# Nanobody substitutions against an Acinetobacter SinR family protein

This site on an Acinetobacter SinR family protein mixes greasy and polar chemistry. A loop running into a helix presents hydrophobic side chains among charged residues and exposed backbone groups. A binder has to cover the nonpolar surface without leaving those polar groups short of partners.

Target sequence: MAVYSISYDLYKEGQSYEALIKELKSFDSWCHLMKSYWLISTPKSADEIYEKLNKHLDKNDHVLVLQASKDFRGWLSLKGCDWIQEHI

Starting nanobody (VHH): QVQLVETGGGLVQAGGSLRLSCAASGNLDDVVGLGWFRQAPGKQRELVAAISFFGDTKYADSVKGRFTISRDNTKGSVYLQMNSLKPEDTAVYYCAARDSSPDDPPRFYWGRGTQVTVSS

Modelled complex:
Amino acid sequence: MAVYSISYDLYKEGQSYEALIKELKSFDSWCHLMKSYWLISTPKSADEIYEKLNKHLDKNDHVLVLQASKDFRGWLSLKGCDWIQEHI
Amino acid sequence: QVQLVETGGGLVQAGGSLRLSCAASGNLDDVVGLGWFRQAPGKQRELVAAISFFGDTKYADSVKGRFTISRDNTKGSVYLQMNSLKPEDTAVYYCAARDSSPDDPPRFYWGRGTQVTVSS
Repeated sequence: MAVYSISYDLYKEGQSYEALIKELKSFDSWCHLMKSYWLISTPKSADEIYEKLNKHLDKNDHVLVLQASKDFRGWLSLKGCDWIQEHI
Repeated sequence: QVQLVETGGGLVQAGGSLRLSCAASGNLDDVVGLGWFRQAPGKQRELVAAISFFGDTKYADSVKGRFTISRDNTKGSVYLQMNSLKPEDTAVYYCAARDSSPDDPPRFYWGRGTQVTVSS
């Protein structure tokens, strides 16, 4: 199991992203930290995660999947802090 | 719903120290920080110190080096150690919890306040 950060930039506001959100929530453990920034915990590789997400994105959309490390700092909600401490 | 209860206020001579405590209870899941504000009579309520759940801190310039905000291992307990107190520190001190919503102005939950009086 490893923790991955997932960031995205969708080209237009009116573009549907319901399928992307459903895919992100399909991982067993996830945390929606910011508007376009999620953490997930999964045995999958970054490439496997990217392939699952990219199915729902247009050619103009941007997405990044990066493995998170234990070296982190932030100012965020208690719920987000607890999730990170539990899974990372 | 967040409830905040302050303790530790009182009367102290200039140069003295006080330690304020705050117990926060209720659902803190969407709170992004805890802190202390103060309000002197006729003045606006001002930030004194804030702390994140990872331990980052912020201080008003007027209290840097004299006041220390801290948390214990519990999620809702926050403290303000006030050293080298001055008469200008006299105010009602309020414990505050900042909501995670992106509202402008930010939303806070407030305690009832505790009086700190510094005599010369």

Numbering is sequential along each chain, with no antibody scheme applied. Nothing here is measured: structures and binding effects alike are computed.

At the start, the binder's CDR1 hydrogen-bonds to target W75, L78 and K79. CDR2 gathers around W75 and reaches toward F72 and C81. Each round substitutes binder residues in the incumbent, the best design so far, and is judged against it.

## V31I+D56S+F108L

V31I+D56S+F108L is predicted to make the nanobody bind worse. In the incumbent, V31 (CDR1) pairs its backbone with target L78, D56 (CDR2) forms a salt bridge with R73 and leans on W75, and F108 (CDR3) has no lasting contact. Serine gives up the charge, but the variant cannot be placed reliably on the target, and no single substitution can be blamed.

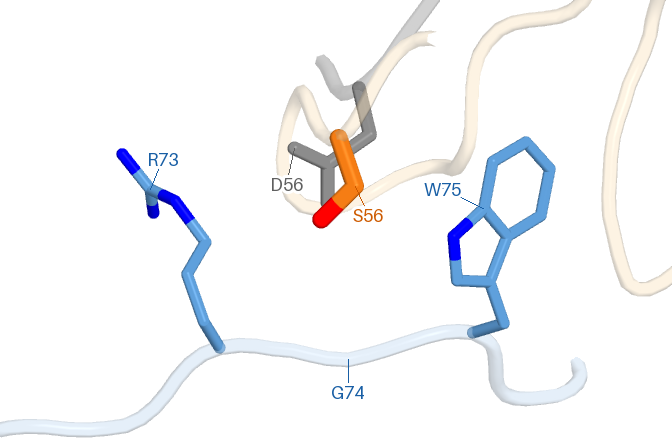
D56S beside target R73, G74 and W75, with the old side chain gray, the new one orange and target residues blue. Throughout, dashed lines are the polar contacts of just the one model drawn; the description keeps to bonds found in a majority of the models.

## V31I

In this binder, V31I alone leaves predicted binding about the same. Isoleucine keeps the backbone hydrogen bond to target L78, and binder F54 picks up target I84. A main-chain interaction plausibly has little use for an extra carbon. The incumbent stays.

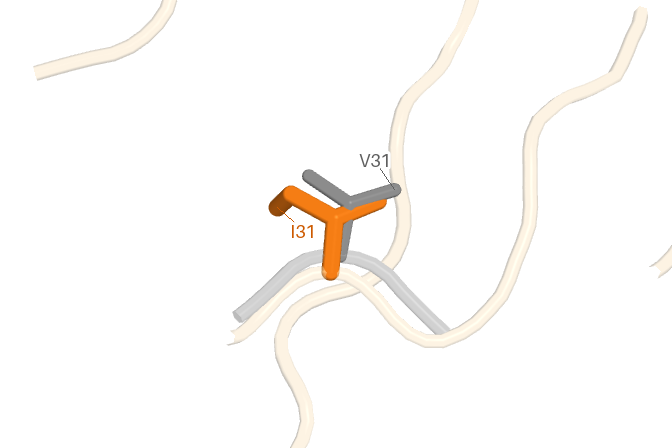
V31I, with no target residue near enough to be drawn.

## D56N

With D56N, predicted affinity roughly holds. Asparagine, similar in size but neutral, loses the salt bridge and packing with target R73 while staying against W75. Binder F54 again gains target I84. The charge pair appears dispensable here, perhaps because water competes for it. D56 is retained.

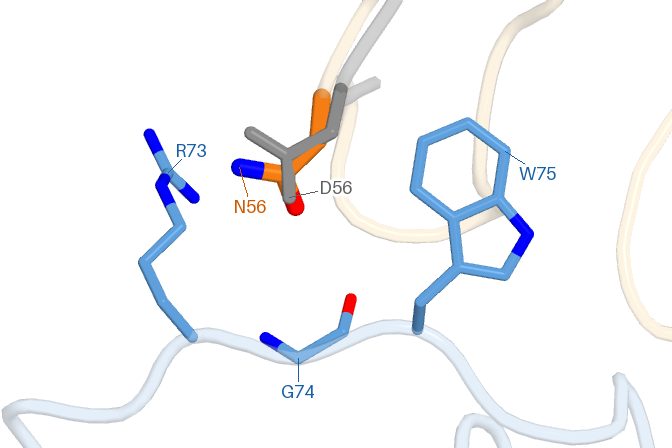
D56N beside target R73, G74 and W75.

## F54Y

The computed binding verdict on F54Y is that it worsens. In CDR2, F54 lies against target F72, G74, C81 and Q85. Tyrosine adds only a hydroxyl, yet no dependable complex emerges. The spot may lack the room or a polar partner for it.

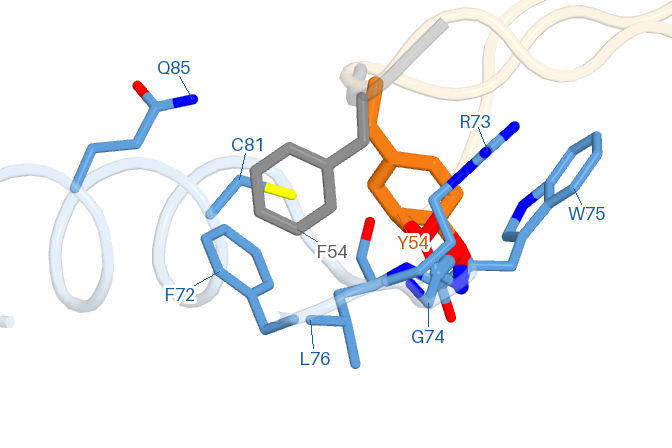
F54Y among target F72, R73, G74, W75, L76, C81 and Q85.

## L28V+I51L+S52T

The L28V+I51L+S52T mutant is expected to bind less avidly than the incumbent. L28 in CDR1 only grazes target L78; in CDR2, I51 brushes W75 and S52 sits against it. The variant's placement is uncertain. Threonine's added methyl could crowd the tryptophan, though the other substitutions may also matter.

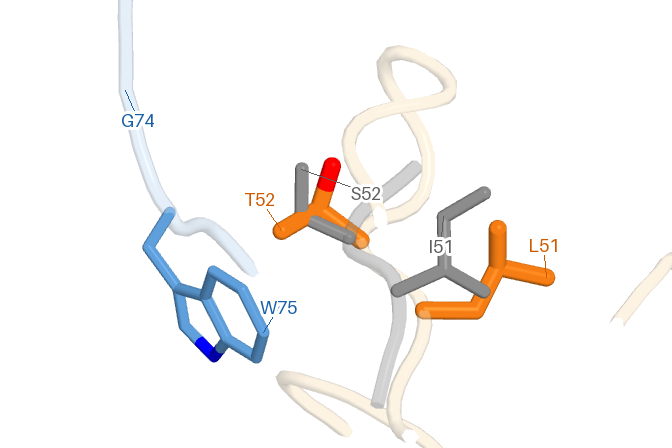
S52T and I51L near target G74 and W75.

## F54L+T57S+R107Q

F54L+T57S+R107Q makes the nanobody a better predicted binder. Leucine keeps target F72, G74 and C81 but lets go of Q85. Position 57 in CDR2 skims W75 before and after, and position 107 in CDR3 still has no stable contact.

Elsewhere, binder F53 loses target C81, while P102 in CDR3 settles onto the target strand at H32, L33 and M34. That added hydrophobic contact may explain the gain, but no substitution can be credited alone. All three carry forward in the new incumbent.

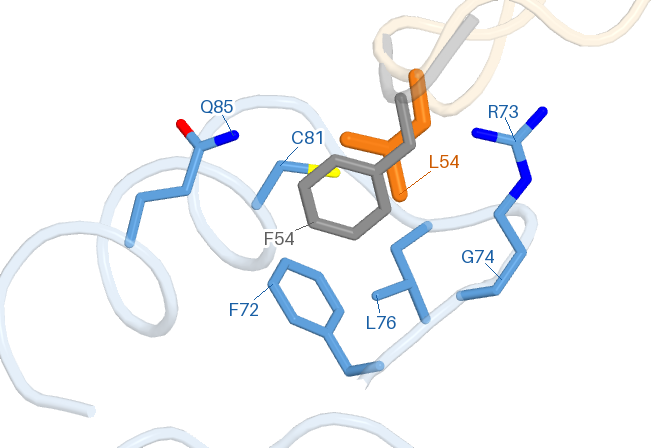
F54L beside target F72, R73, G74, L76, C81 and Q85.

## S52Y+F53L+L54V

In this binder, S52Y+F53L+L54V sharply reduces predicted binding. These CDR2 positions cover target W75, L78 and the F72/G74/C81 patch, respectively, and the variant has no trustworthy bound structure. Tyrosine could collide with W75 while the smaller leucine and valine leave gaps, but the effects cannot be separated.

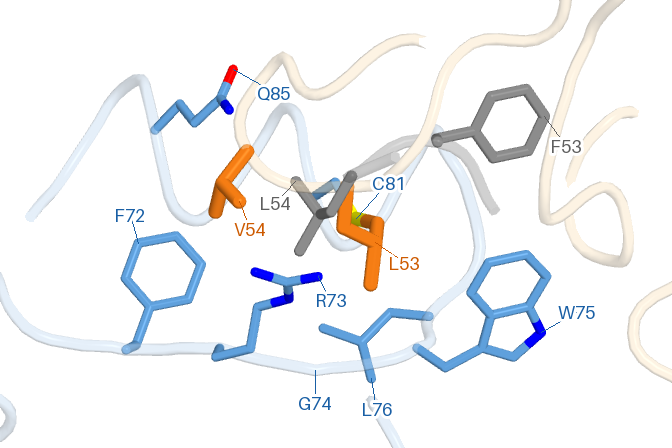
L54V and F53L by target F72, R73, G74, W75, L76, C81 and Q85.

## V32R+G33S+S52R

As a result of V32R+G33S+S52R, predicted affinity falls steeply. In the incumbent's CDR1, V32 hydrogen-bonds through its backbone to target W75 and rests on L76 and S77. Binder G33 lightly touches W75, and S52 lies against it. The variant finds no reliable fit, plausibly because long, charged arginines are hard to accommodate in this close, largely nonpolar region.

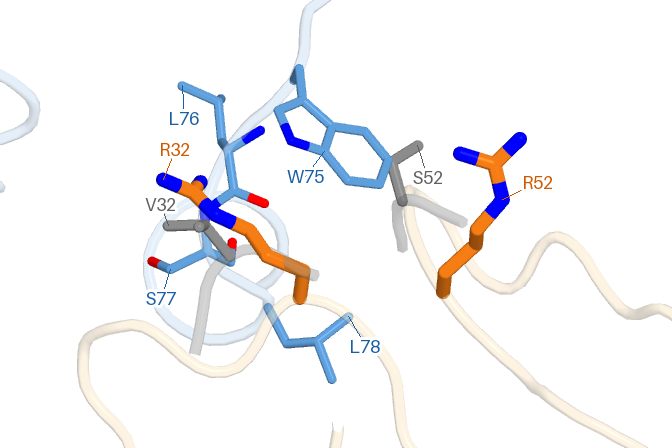
V32R and S52R near target W75, L76, S77 and L78.

## V31I+V32I+D56N

For V31I+V32I+D56N, the modelled verdict is worsened binding. The incumbent reaches target L78 through V31, W75 to S77 through V32, and R73 and W75 through D56; the variant's contacts cannot be assigned. V31I and D56N were each neutral in the starting design, which casts suspicion on V32I. The combination or the changed background could equally be responsible.

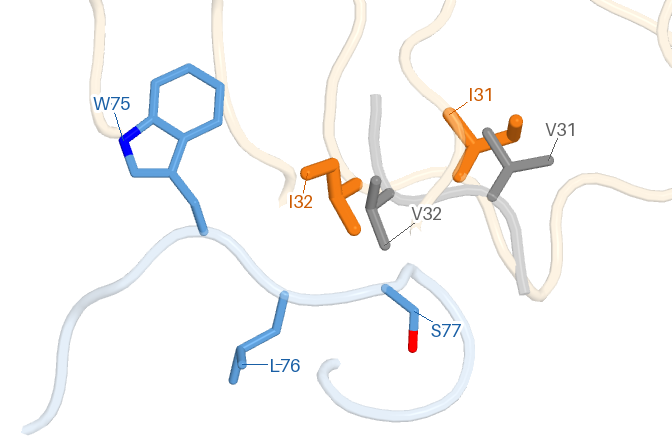
V32I and V31I near target W75, L76 and S77.

## V32L

The V32L mutant is expected to bind about as avidly as the incumbent. Leucine keeps the backbone hydrogen bond to target W75 and the contact with L76, trading S77 for packing against W75. Binder L54 loses target G74, and P102 loses target L33. Gains and losses may cancel, and V32 stays.

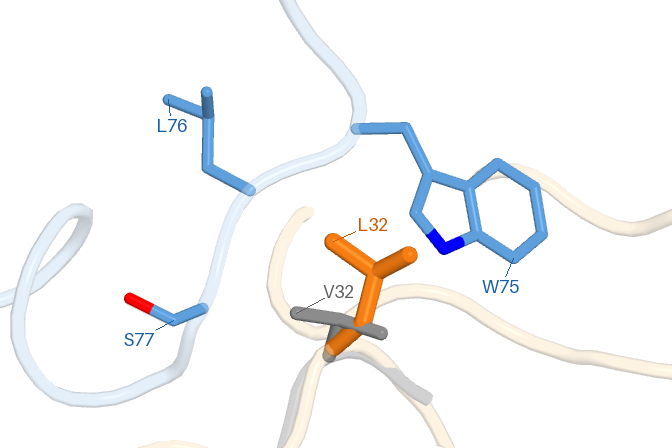
V32L beside target W75, L76 and S77.

## K58V

K58V makes the nanobody bind worse in the prediction. This CDR2 position touches target W75 as either lysine or valine, but binder V32 loses its backbone hydrogen bond to W75. Lysine's long chain may help hold the indole in a position that suits that bond.

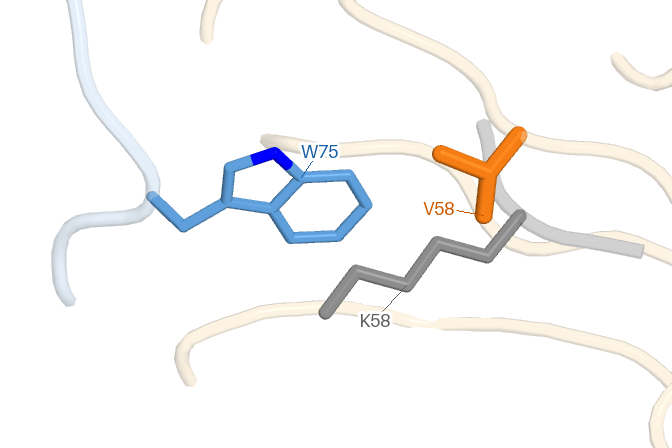
K58V next to target W75.

## S101P

In this binder, S101P greatly boosts predicted binding. Neither serine nor proline at this CDR3 position makes lasting contact with the target. Binder V32 gains packing on target W75 and P102 loses target L33, shifts that hardly explain so large an effect. Proline restricts the backbone, so it may preorganize the loop that presents P102. S101P joins the incumbent.

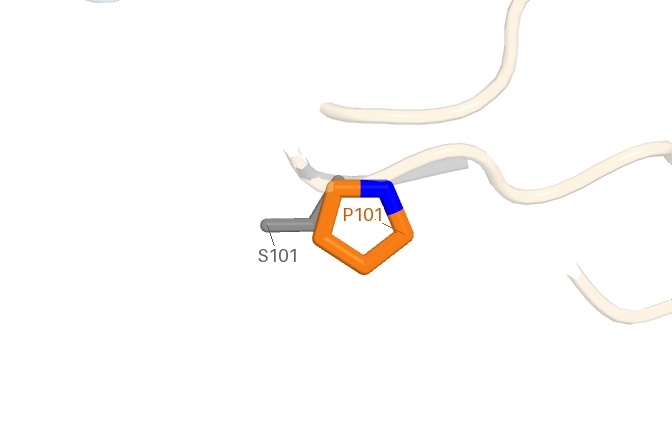
S101P, with no target residue close enough to appear.

## L54T+K58R+D103F

With L54T+K58R+D103F, predicted affinity drops substantially. Like L54 in the incumbent, threonine hydrogen-bonds through its backbone to target R73 and touches F72. It adds packing on R73 and a hydrogen bond to G74's backbone, but no longer packs against G74 or C81. R58 stays on W75. In CDR3, F103 exchanges aspartate's hydrogen bond to target Y17 for contact with I21 and H32.

Meanwhile, binder D29, V31 and V32 lose their backbone hydrogen bonds to target K79, L78 and W75, although D29 gains one to S77. This disruption of CDR1 probably outweighs the new contacts, whichever substitution causes it.

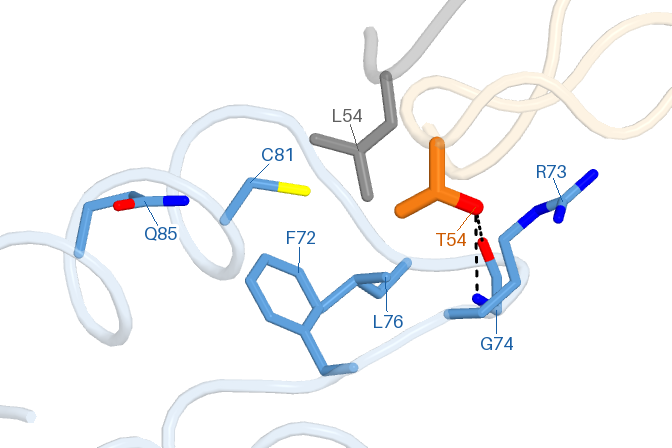
L54T beside target F72, R73, G74, L76, C81 and Q85.

## I51R

The predicted verdict on I51R is steady binding. Isoleucine and arginine alike make only glancing contact with target W75. Tolerance of so different a side chain suggests that it points away from the interface. The incumbent keeps I51.

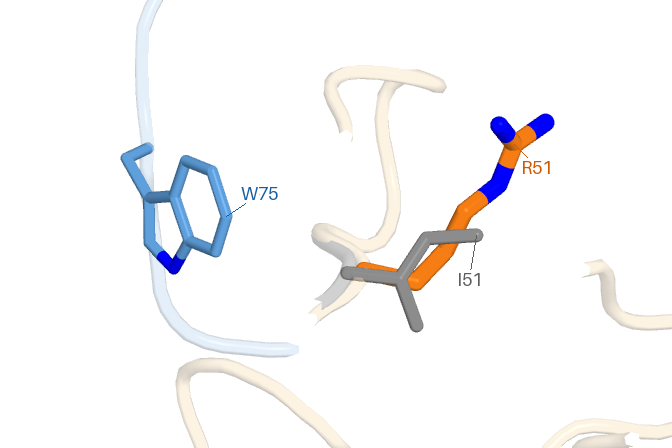
I51R near target W75.

## K58L

The K58L mutant is expected to bind less avidly than the incumbent. Leucine still meets target W75, and binder D29 gains a backbone hydrogen bond to target S77. As with K58V, however, binder V32 loses its bond to W75. Branched hydrophobic side chains seem to be poor stand-ins for lysine here.

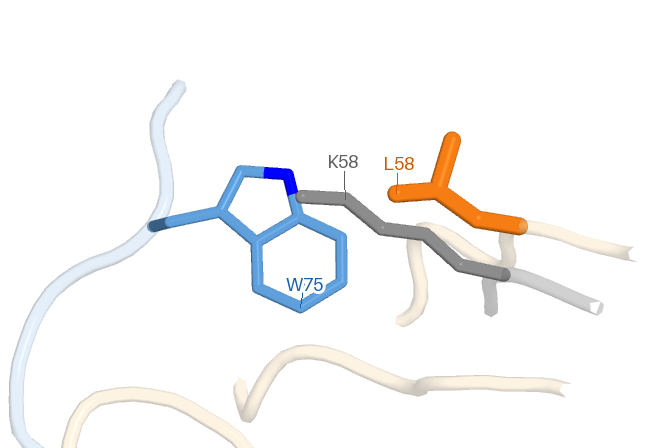
K58L next to target W75.

## S52F

S52F is predicted to make the nanobody bind far worse. Serine fits directly against target W75, whereas the phenylalanine variant yields no credible complex. This lone substitution suggests that there is too little room for a ring. Crowding would also fit the earlier setbacks involving threonine, tyrosine and arginine at this position.

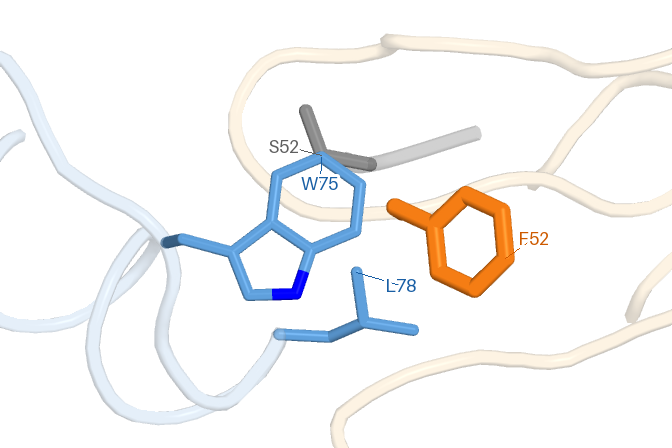
S52F beside target W75 and L78.

## A50I

In this binder, A50I improves predicted binding. Both side chains at this CDR2 position lie against target W75, and no new partner appears. The larger isoleucine probably covers more of the indole, filling space that alanine leaves open. A50I is carried forward.

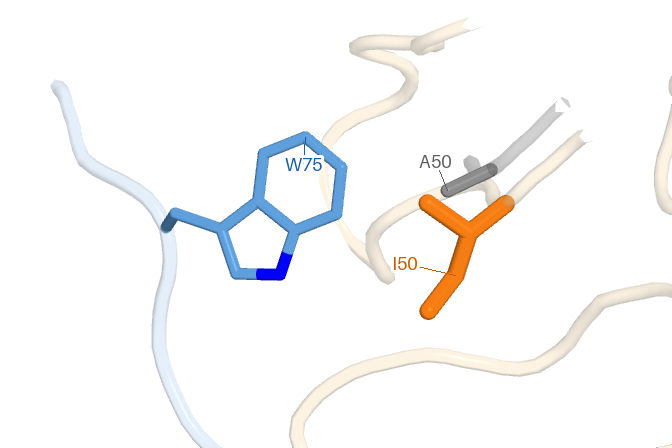
A50I against target W75.

## The resulting design

The best design carries A50I+F54L+T57S+S101P+R107Q. It is predicted to bind far better than the starting nanobody, and its interface is modelled with confidence.

Final sequence: QVQLVETGGGLVQAGGSLRLSCAASGNLDDVVGLGWFRQAPGKQRELVAIISFLGDSKYADSVKGRFTISRDNTKGSVYLQMNSLKPEDTAVYYCAARDSPPDDPPQFYWGRGTQVTVSS

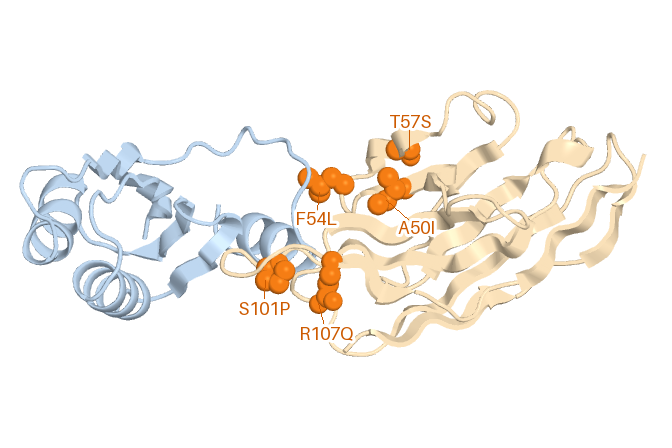
The final complex, with the target pale blue, the binder pale orange and side chains that differ from the start as orange spheres.

## What this target wants from a binder

The predictions favor a close fit around target W75, with different needs at each binder position: a larger aliphatic isoleucine at 50, a small serine at 52, lysine at 58, and valine or leucine at 32. They also favor preserving CDR1's backbone hydrogen bonds, from D29, V31 and V32 to target K79, L78 and W75.

On the flanks, binder L28, F53 and framework K75 cover target L78, and that lysine forms a salt bridge with target D82. Nonpolar leucine suits position 54, near target C81, although it was only introduced in combination. In CDR3, the predictions favor proline at 101, with P102 against target H32 and M34 and D103 bonded to Y17.

Binder positions 31 and 51 allow some variation, and D56's charge was dispensable in the starting design. The computed results argue against bulk at 52, tyrosine at 54, valine or leucine at 58, and combinations that gain side-chain contacts at the cost of CDR1's backbone bonds.